Side-chain edits in a minibinder for a BrnT family toxin

The binder covers a stretch of beta sheet and neighboring helices and loops on a bacterial BrnT family toxin, a surface that mixes hydrophobic side chains with lysines and arginines. All structures and binding effects described here come from computation, not experiment.

Target: MQLYEIIWKDQFIEKLAVKHGVRTDEVEEVLFSRSHVRKAQKGRIKGEDLYVAYGQTNAGRYLIIFFVRKNKTSALPISARDMTQSERRYYEQQT

Starting 65-residue binder: DPEMEREAKRMLKELEVLKKKLEKKGIEEEKEIVEIIMKFLKSNNPVIKSFILFIGQDMKDDLSQ

The two are predicted to dock like this:
Amino acid sequence: MQLYEIIWKDQFIEKLAVKHGVRTDEVEEVLFSRSHVRKAQKGRIKGEDLYVAYGQTNAGRYLIIFFVRKNKTSALPISARDMTQSERRYYEQQT
Amino acid sequence: DPEMEREAKRMLKELEVLKKKLEKKGIEEEKEIVEIIMKFLKSNNPVIKSFILFIGQDMKDDLSQ
Repeated sequence: MQLYEIIWKDQFIEKLAVKHGVRTDEVEEVLFSRSHVRKAQKGRIKGEDLYVAYGQTNAGRYLIIFFVRKNKTSALPISARDMTQSERRYYEQQT
Repeated sequence: DPEMEREAKRMLKELEVLKKKLEKKGIEEEKEIVEIIMKFLKSNNPVIKSFILFIGQDMKDDLSQ
């Protein structure tokens, strides 16, 4: 569908690892696989939008990932965590 | 949801302070991300607003050193 480059900032890498127990390779597995991505807000103006990706890692971990799209091809993840039960139910209905 | 709106208003005030701090330090990209979060705190969609409140708290914890 779309080609994503993932742009990482060191402080976000550290936050994901320390606060949420999420590694960058897990985020990349979700974002480059057939994840379910939804736009967090309608009516984007500058081409930088907030997005939410639902997906599973190769190990089967259910992640929700929040990222901004810098350009048509670039994603900058700003946070990620395990899905809640309701988020997993939503995600499984989409797959 | 009145409680979610109160939390959003509180978060907006806190993020405004954070934005100014990042501006003083010249940390432009994080400032821009904070501005995006502040813009989306005005969302009327409760699912989106709950996501934004999570992200906003996350950013405060990371960048409020």

Each step edits the current lead, the best binder so far, and is judged against it.

Step 1. Problem: What does Asp62Tyr do in binder helix 3? Solution: Predicted affinity rises, and the edit is kept. Aspartate forms a salt bridge with target Lys15, whereas tyrosine only grazes Lys15 and Gln11. Some packing elsewhere also disappears, so the contacts do not explain the gain.

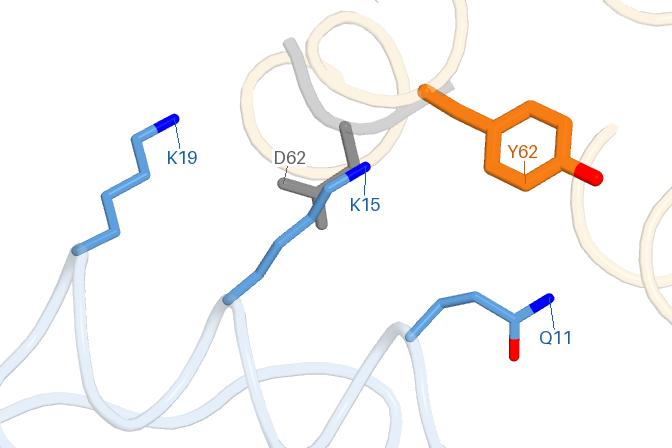
Asp62Tyr with target Gln11, Lys15 and Lys19: old side chain gray, new one orange, target residues blue. The close-ups each come from a single predicted structure, whose polar contacts are dashed; the discussion ignores those that don't recur across predictions.

Step 2. Problem: How do Glu30Ser in helix 2 and Gln57Glu in helix 3 fare together? Solution: The predicted effect is strongly negative, and both are dropped. In the current lead, Glu30 pairs with target Lys9 and Gln57 brushes target Lys19; the variant cannot be placed reliably. Losing the salt bridge may matter, but neither edit is isolated.

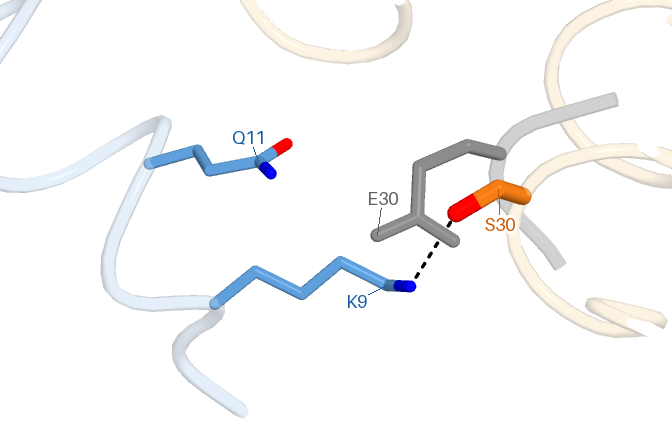
Glu30Ser with target Lys9 and Gln11.

Step 3. Problem: What follows from Ile36Met in helix 2? Solution: Predicted affinity hardly changes, so isoleucine stays. It makes marginal contact with target Val68, while the longer methionine rests against both Val68 and Glu48. Added contact need not bring an advantage.

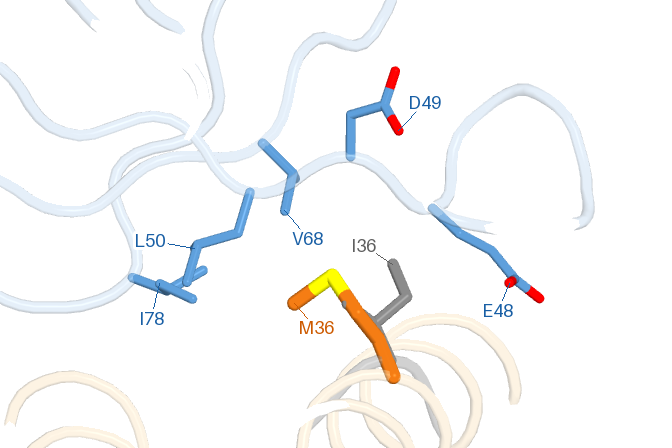
Ile36Met with target Glu48, Leu50 and Val68.

Step 4. Problem: How does Phe54His in helix 3 affect the complex? Solution: The modelled interaction gets weaker, and the edit is discarded. Phenylalanine nestles among target His20, Phe66, Ser79 and Arg81, but histidine only skims Arg81. Its smaller, more polar ring probably fills this site less well.

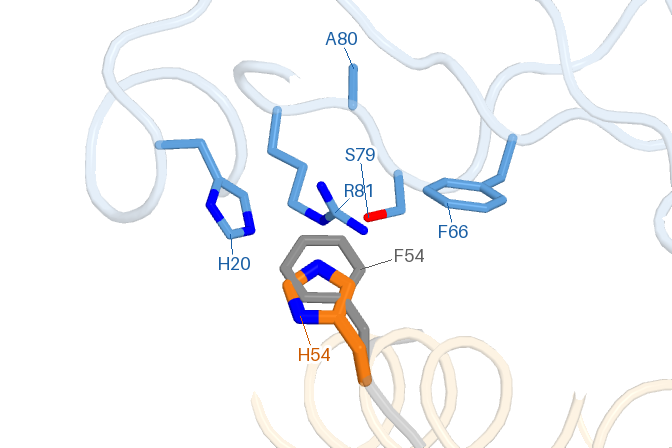
Phe54His with target His20, Phe66, Ser79 and Arg81.

Step 5. Problem: What happens with Ile36Val in helix 2? Solution: Predicted affinity falls sharply, and the current lead stands. Isoleucine lies at the edge of contact with target Val68, yet with valine no dependable binding arrangement emerges. That light contact does not explain so large a cost for removing one carbon.

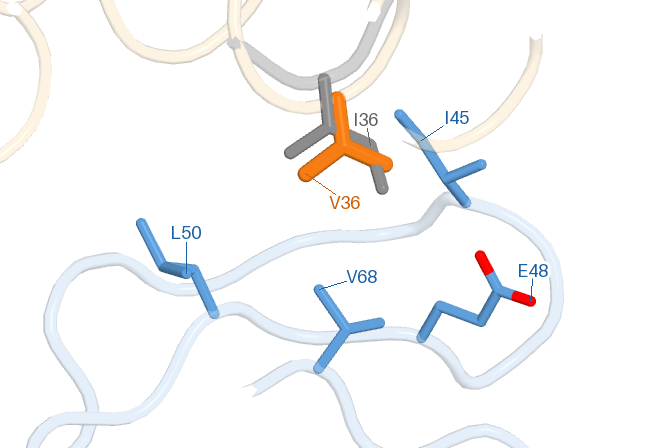
Ile36Val with target Ile45, Glu48, Leu50 and Val68.

Step 6. Problem: What is the effect of Phe40Met in helix 2? Solution: It is predicted to stabilize the complex and is carried forward. Methionine preserves phenylalanine's contacts with target Gln41 and Leu50 and also reaches target Ala40. A flexible hydrophobic chain may follow the sheet better than a rigid ring.

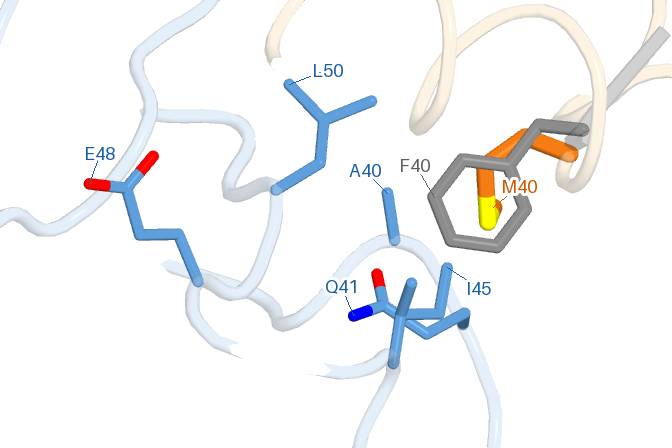
Phe40Met with target Ala40, Gln41 and Leu50.

Step 7. Problem: How does Lys39Tyr in helix 2 fare? Solution: The variant is expected to be a much weaker binder, so lysine remains. Lysine brushes the target loop at Ile45 and Lys46, while tyrosine finds no lasting partner. The ring may fit poorly here, although these faint contacts leave the size of the loss unexplained.

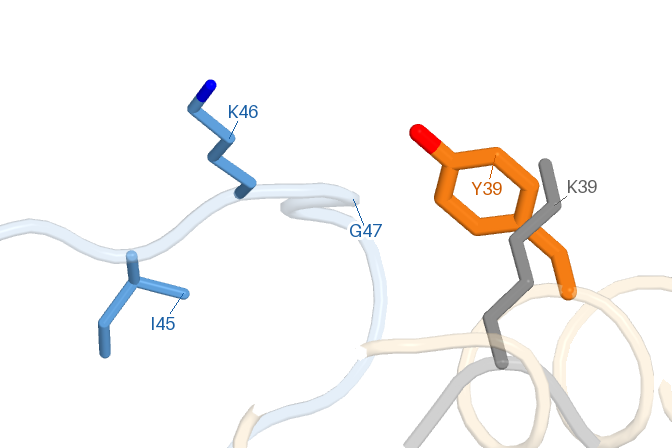
Lys39Tyr with target Ile45, Lys46 and Gly47.

Step 8. Problem: What does Asp61His do in helix 3? Solution: The modelled interaction gets far weaker, and aspartate is retained. Its salt bridge with target Lys19 gives way to a glancing contact. Histidine is mostly neutral, so the missing negative charge is a likely cause.

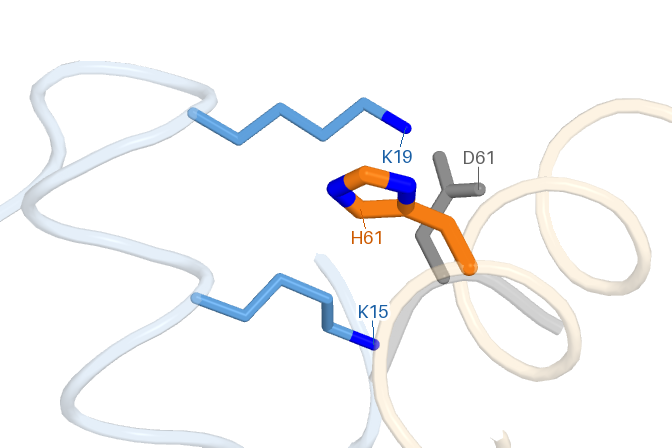
Asp61His with target Lys15 and Lys19.

Step 9. Problem: What comes of combining Ile36Met in helix 2 with Leu63Phe in helix 3? Solution: The predicted effect is positive, and both join the current lead. Light contacts become closer packing, for Met36 against target Leu50 and Val68 and for Phe63 against target Gln11. Binder Tyr62 also gains a hydrogen bond to the backbone of target Ile78. Ile36Met alone is neutral in step 3, but on a different lead, so neither edit earns sole credit.

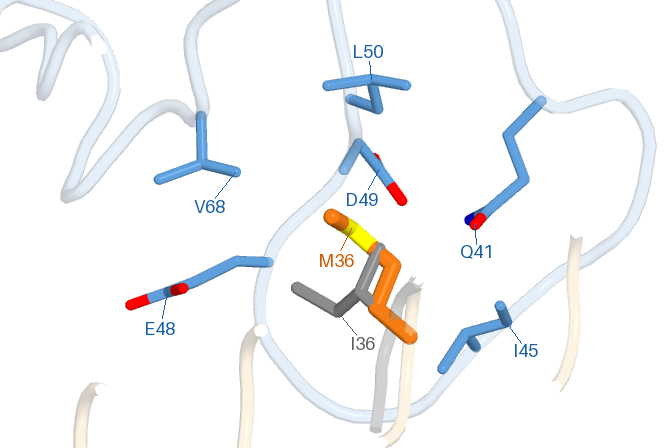
Ile36Met with target Gln41, Glu48, Leu50 and Val68.

Step 10. Problem: How does the complex respond to Glu30Leu in helix 2? Solution: Predicted affinity falls steeply, and the edit is dropped. Leucine leans on target Phe12 but gives up glutamate's salt bridge to target Lys9, and binder Glu29 loses its own to target Lys70. Together with step 2, this suggests that position 30 needs its charge.

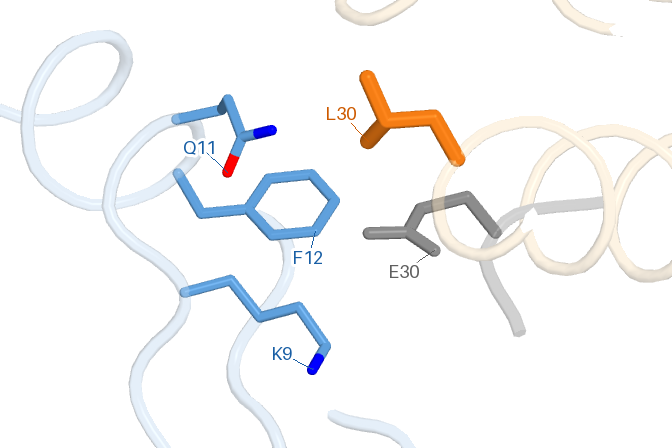
Glu30Leu with target Lys9, Gln11 and Phe12.

Step 11. Problem: What follows from Phe54Asp in helix 3? Solution: It is predicted to destabilize the complex greatly, so phenylalanine stays. Aspartate forms a salt bridge with target Lys19, but the ring's packing against target His20, Phe66, Ser79, Ala80 and Arg81 vanishes and the binder shifts. As in step 4, the site appears to prefer hydrophobic bulk.

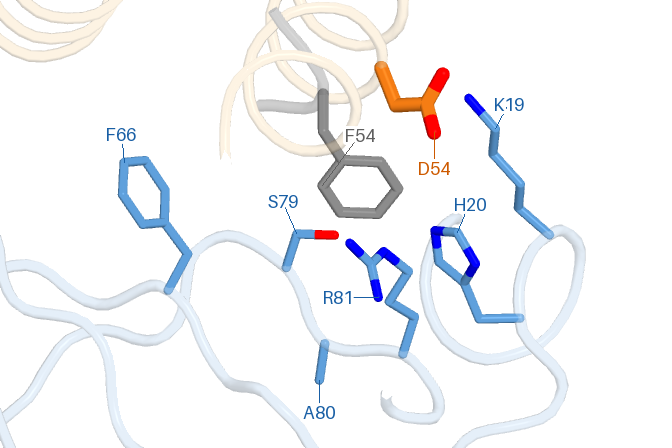
Phe54Asp with target Lys19, His20, Phe66 and Arg81.

Step 12. Problem: What happens with Ile33Asp in helix 2? Solution: The predicted effect is severely negative, leaving the current lead unchanged. Isoleucine sits against target Ile78, while the variant's placement is uncertain. Burying a charge against this nonpolar strand residue would probably be costly.

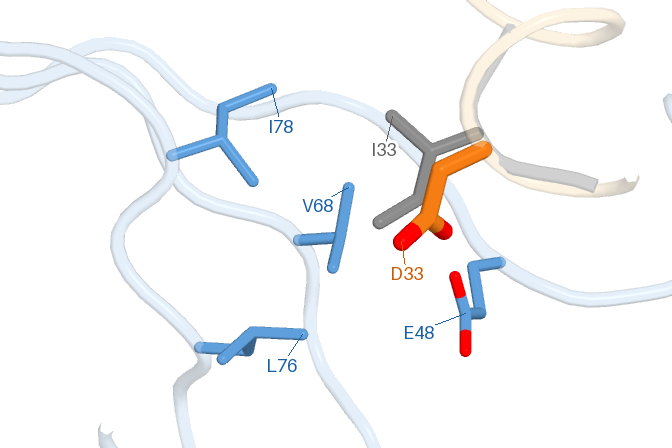
Ile33Asp, overlaid on the earlier design's pose, with target Val68, Leu76 and Ile78.

Step 13. Problem: How does Ile52Gly in helix 3 fare? Solution: The modelled interaction gets much stronger, and glycine is adopted. Isoleucine only grazes target Leu50, and glycine has no persistent contact. Elsewhere, binder Glu32 gains a salt bridge with target Arg44 and binder Glu29 meets target Leu76, although binder Lys31 nears the like-charged Arg44 and some packing is lost. Removing bulk may let the helices settle differently, but the local contacts offer no explanation.

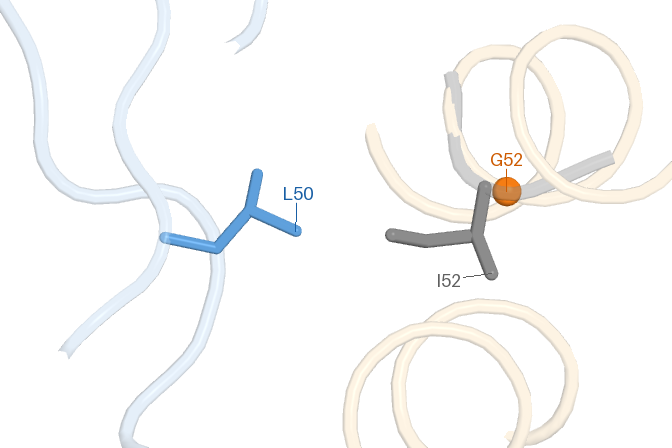
Ile52Gly with target Leu50.

Step 14. Problem: What is the effect of Ile55His in helix 3? Solution: This variant is expected to be a far weaker binder and is set aside. Isoleucine lies against target Leu50 and Phe66; with histidine, no trustworthy arrangement is found. A polar ring probably suits that hydrophobic patch poorly.

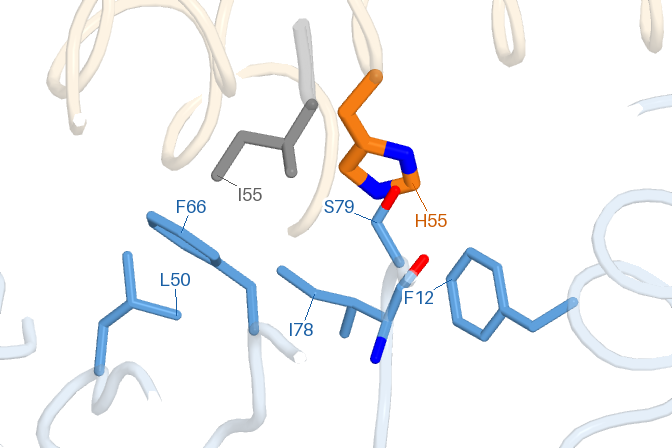
Ile55His with target Phe12, Leu50, Phe66 and Ile78.

Step 15. Problem: What does Ile48Asn do in helix 3? Solution: The predicted effect is roughly neutral, and the edit is not kept. Isoleucine's packing against target Ala40 becomes light contact with Ala40 and Arg38, suggesting that this packing contributes little.

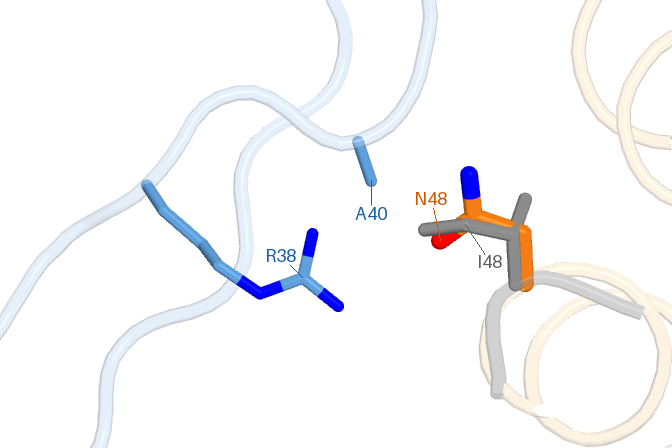
Ile48Asn with target Arg38 and Ala40.

Step 16. Problem: What comes of Phe51Trp in helix 3? Solution: Predicted affinity stays about level, and phenylalanine remains. Both rings cover target Val52, Ile64 and Phe66. Tryptophan adds a hydrogen bond to target Glu87 and reaches target Ala40, but binder Ile48 loses its contact there, so gains and losses may cancel.

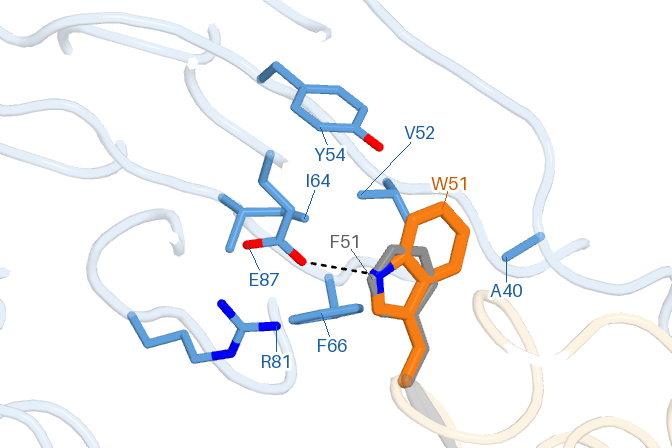
Phe51Trp with target Ala40, Val52, Ile64, Phe66 and Glu87.

The best design overall comes from step 13. It carries Ile36Met, Phe40Met, Ile52Gly, Asp62Tyr and Leu63Phe, has a confidently modelled interface, and is expected to be a far stronger binder than the start.

Final binder: DPEMEREAKRMLKELEVLKKKLEKKGIEEEKEIVEMIMKMLKSNNPVIKSFGLFIGQDMKDYFSQ

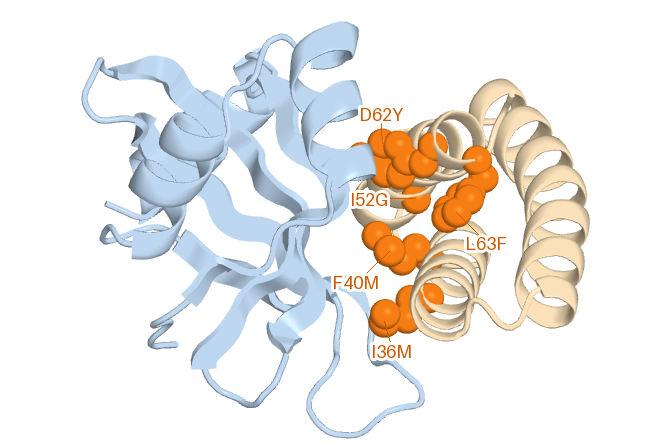
The final complex, with the target pale blue, the binder pale orange and side chains that differ from the start as orange spheres.

Against this target, the predictions favor a hydrophobic center on the sheet: isoleucine at binder positions 33 and 55, phenylalanine at 54, either aromatic tried at 51, and methionine at 40. Around it they favor acidic side chains, especially binder Glu30 and Asp61 facing target Lys9 and Lys19. They also favor glycine at binder position 52, tyrosine at 62, and Met36 together with Phe63, while position 48 tolerates asparagine.

The edits to avoid, by the same predictions, put polar or charged residues at 33, 54 or 55, remove the acids at 30 or 61, shorten 36 to valine, or replace Lys39 with tyrosine.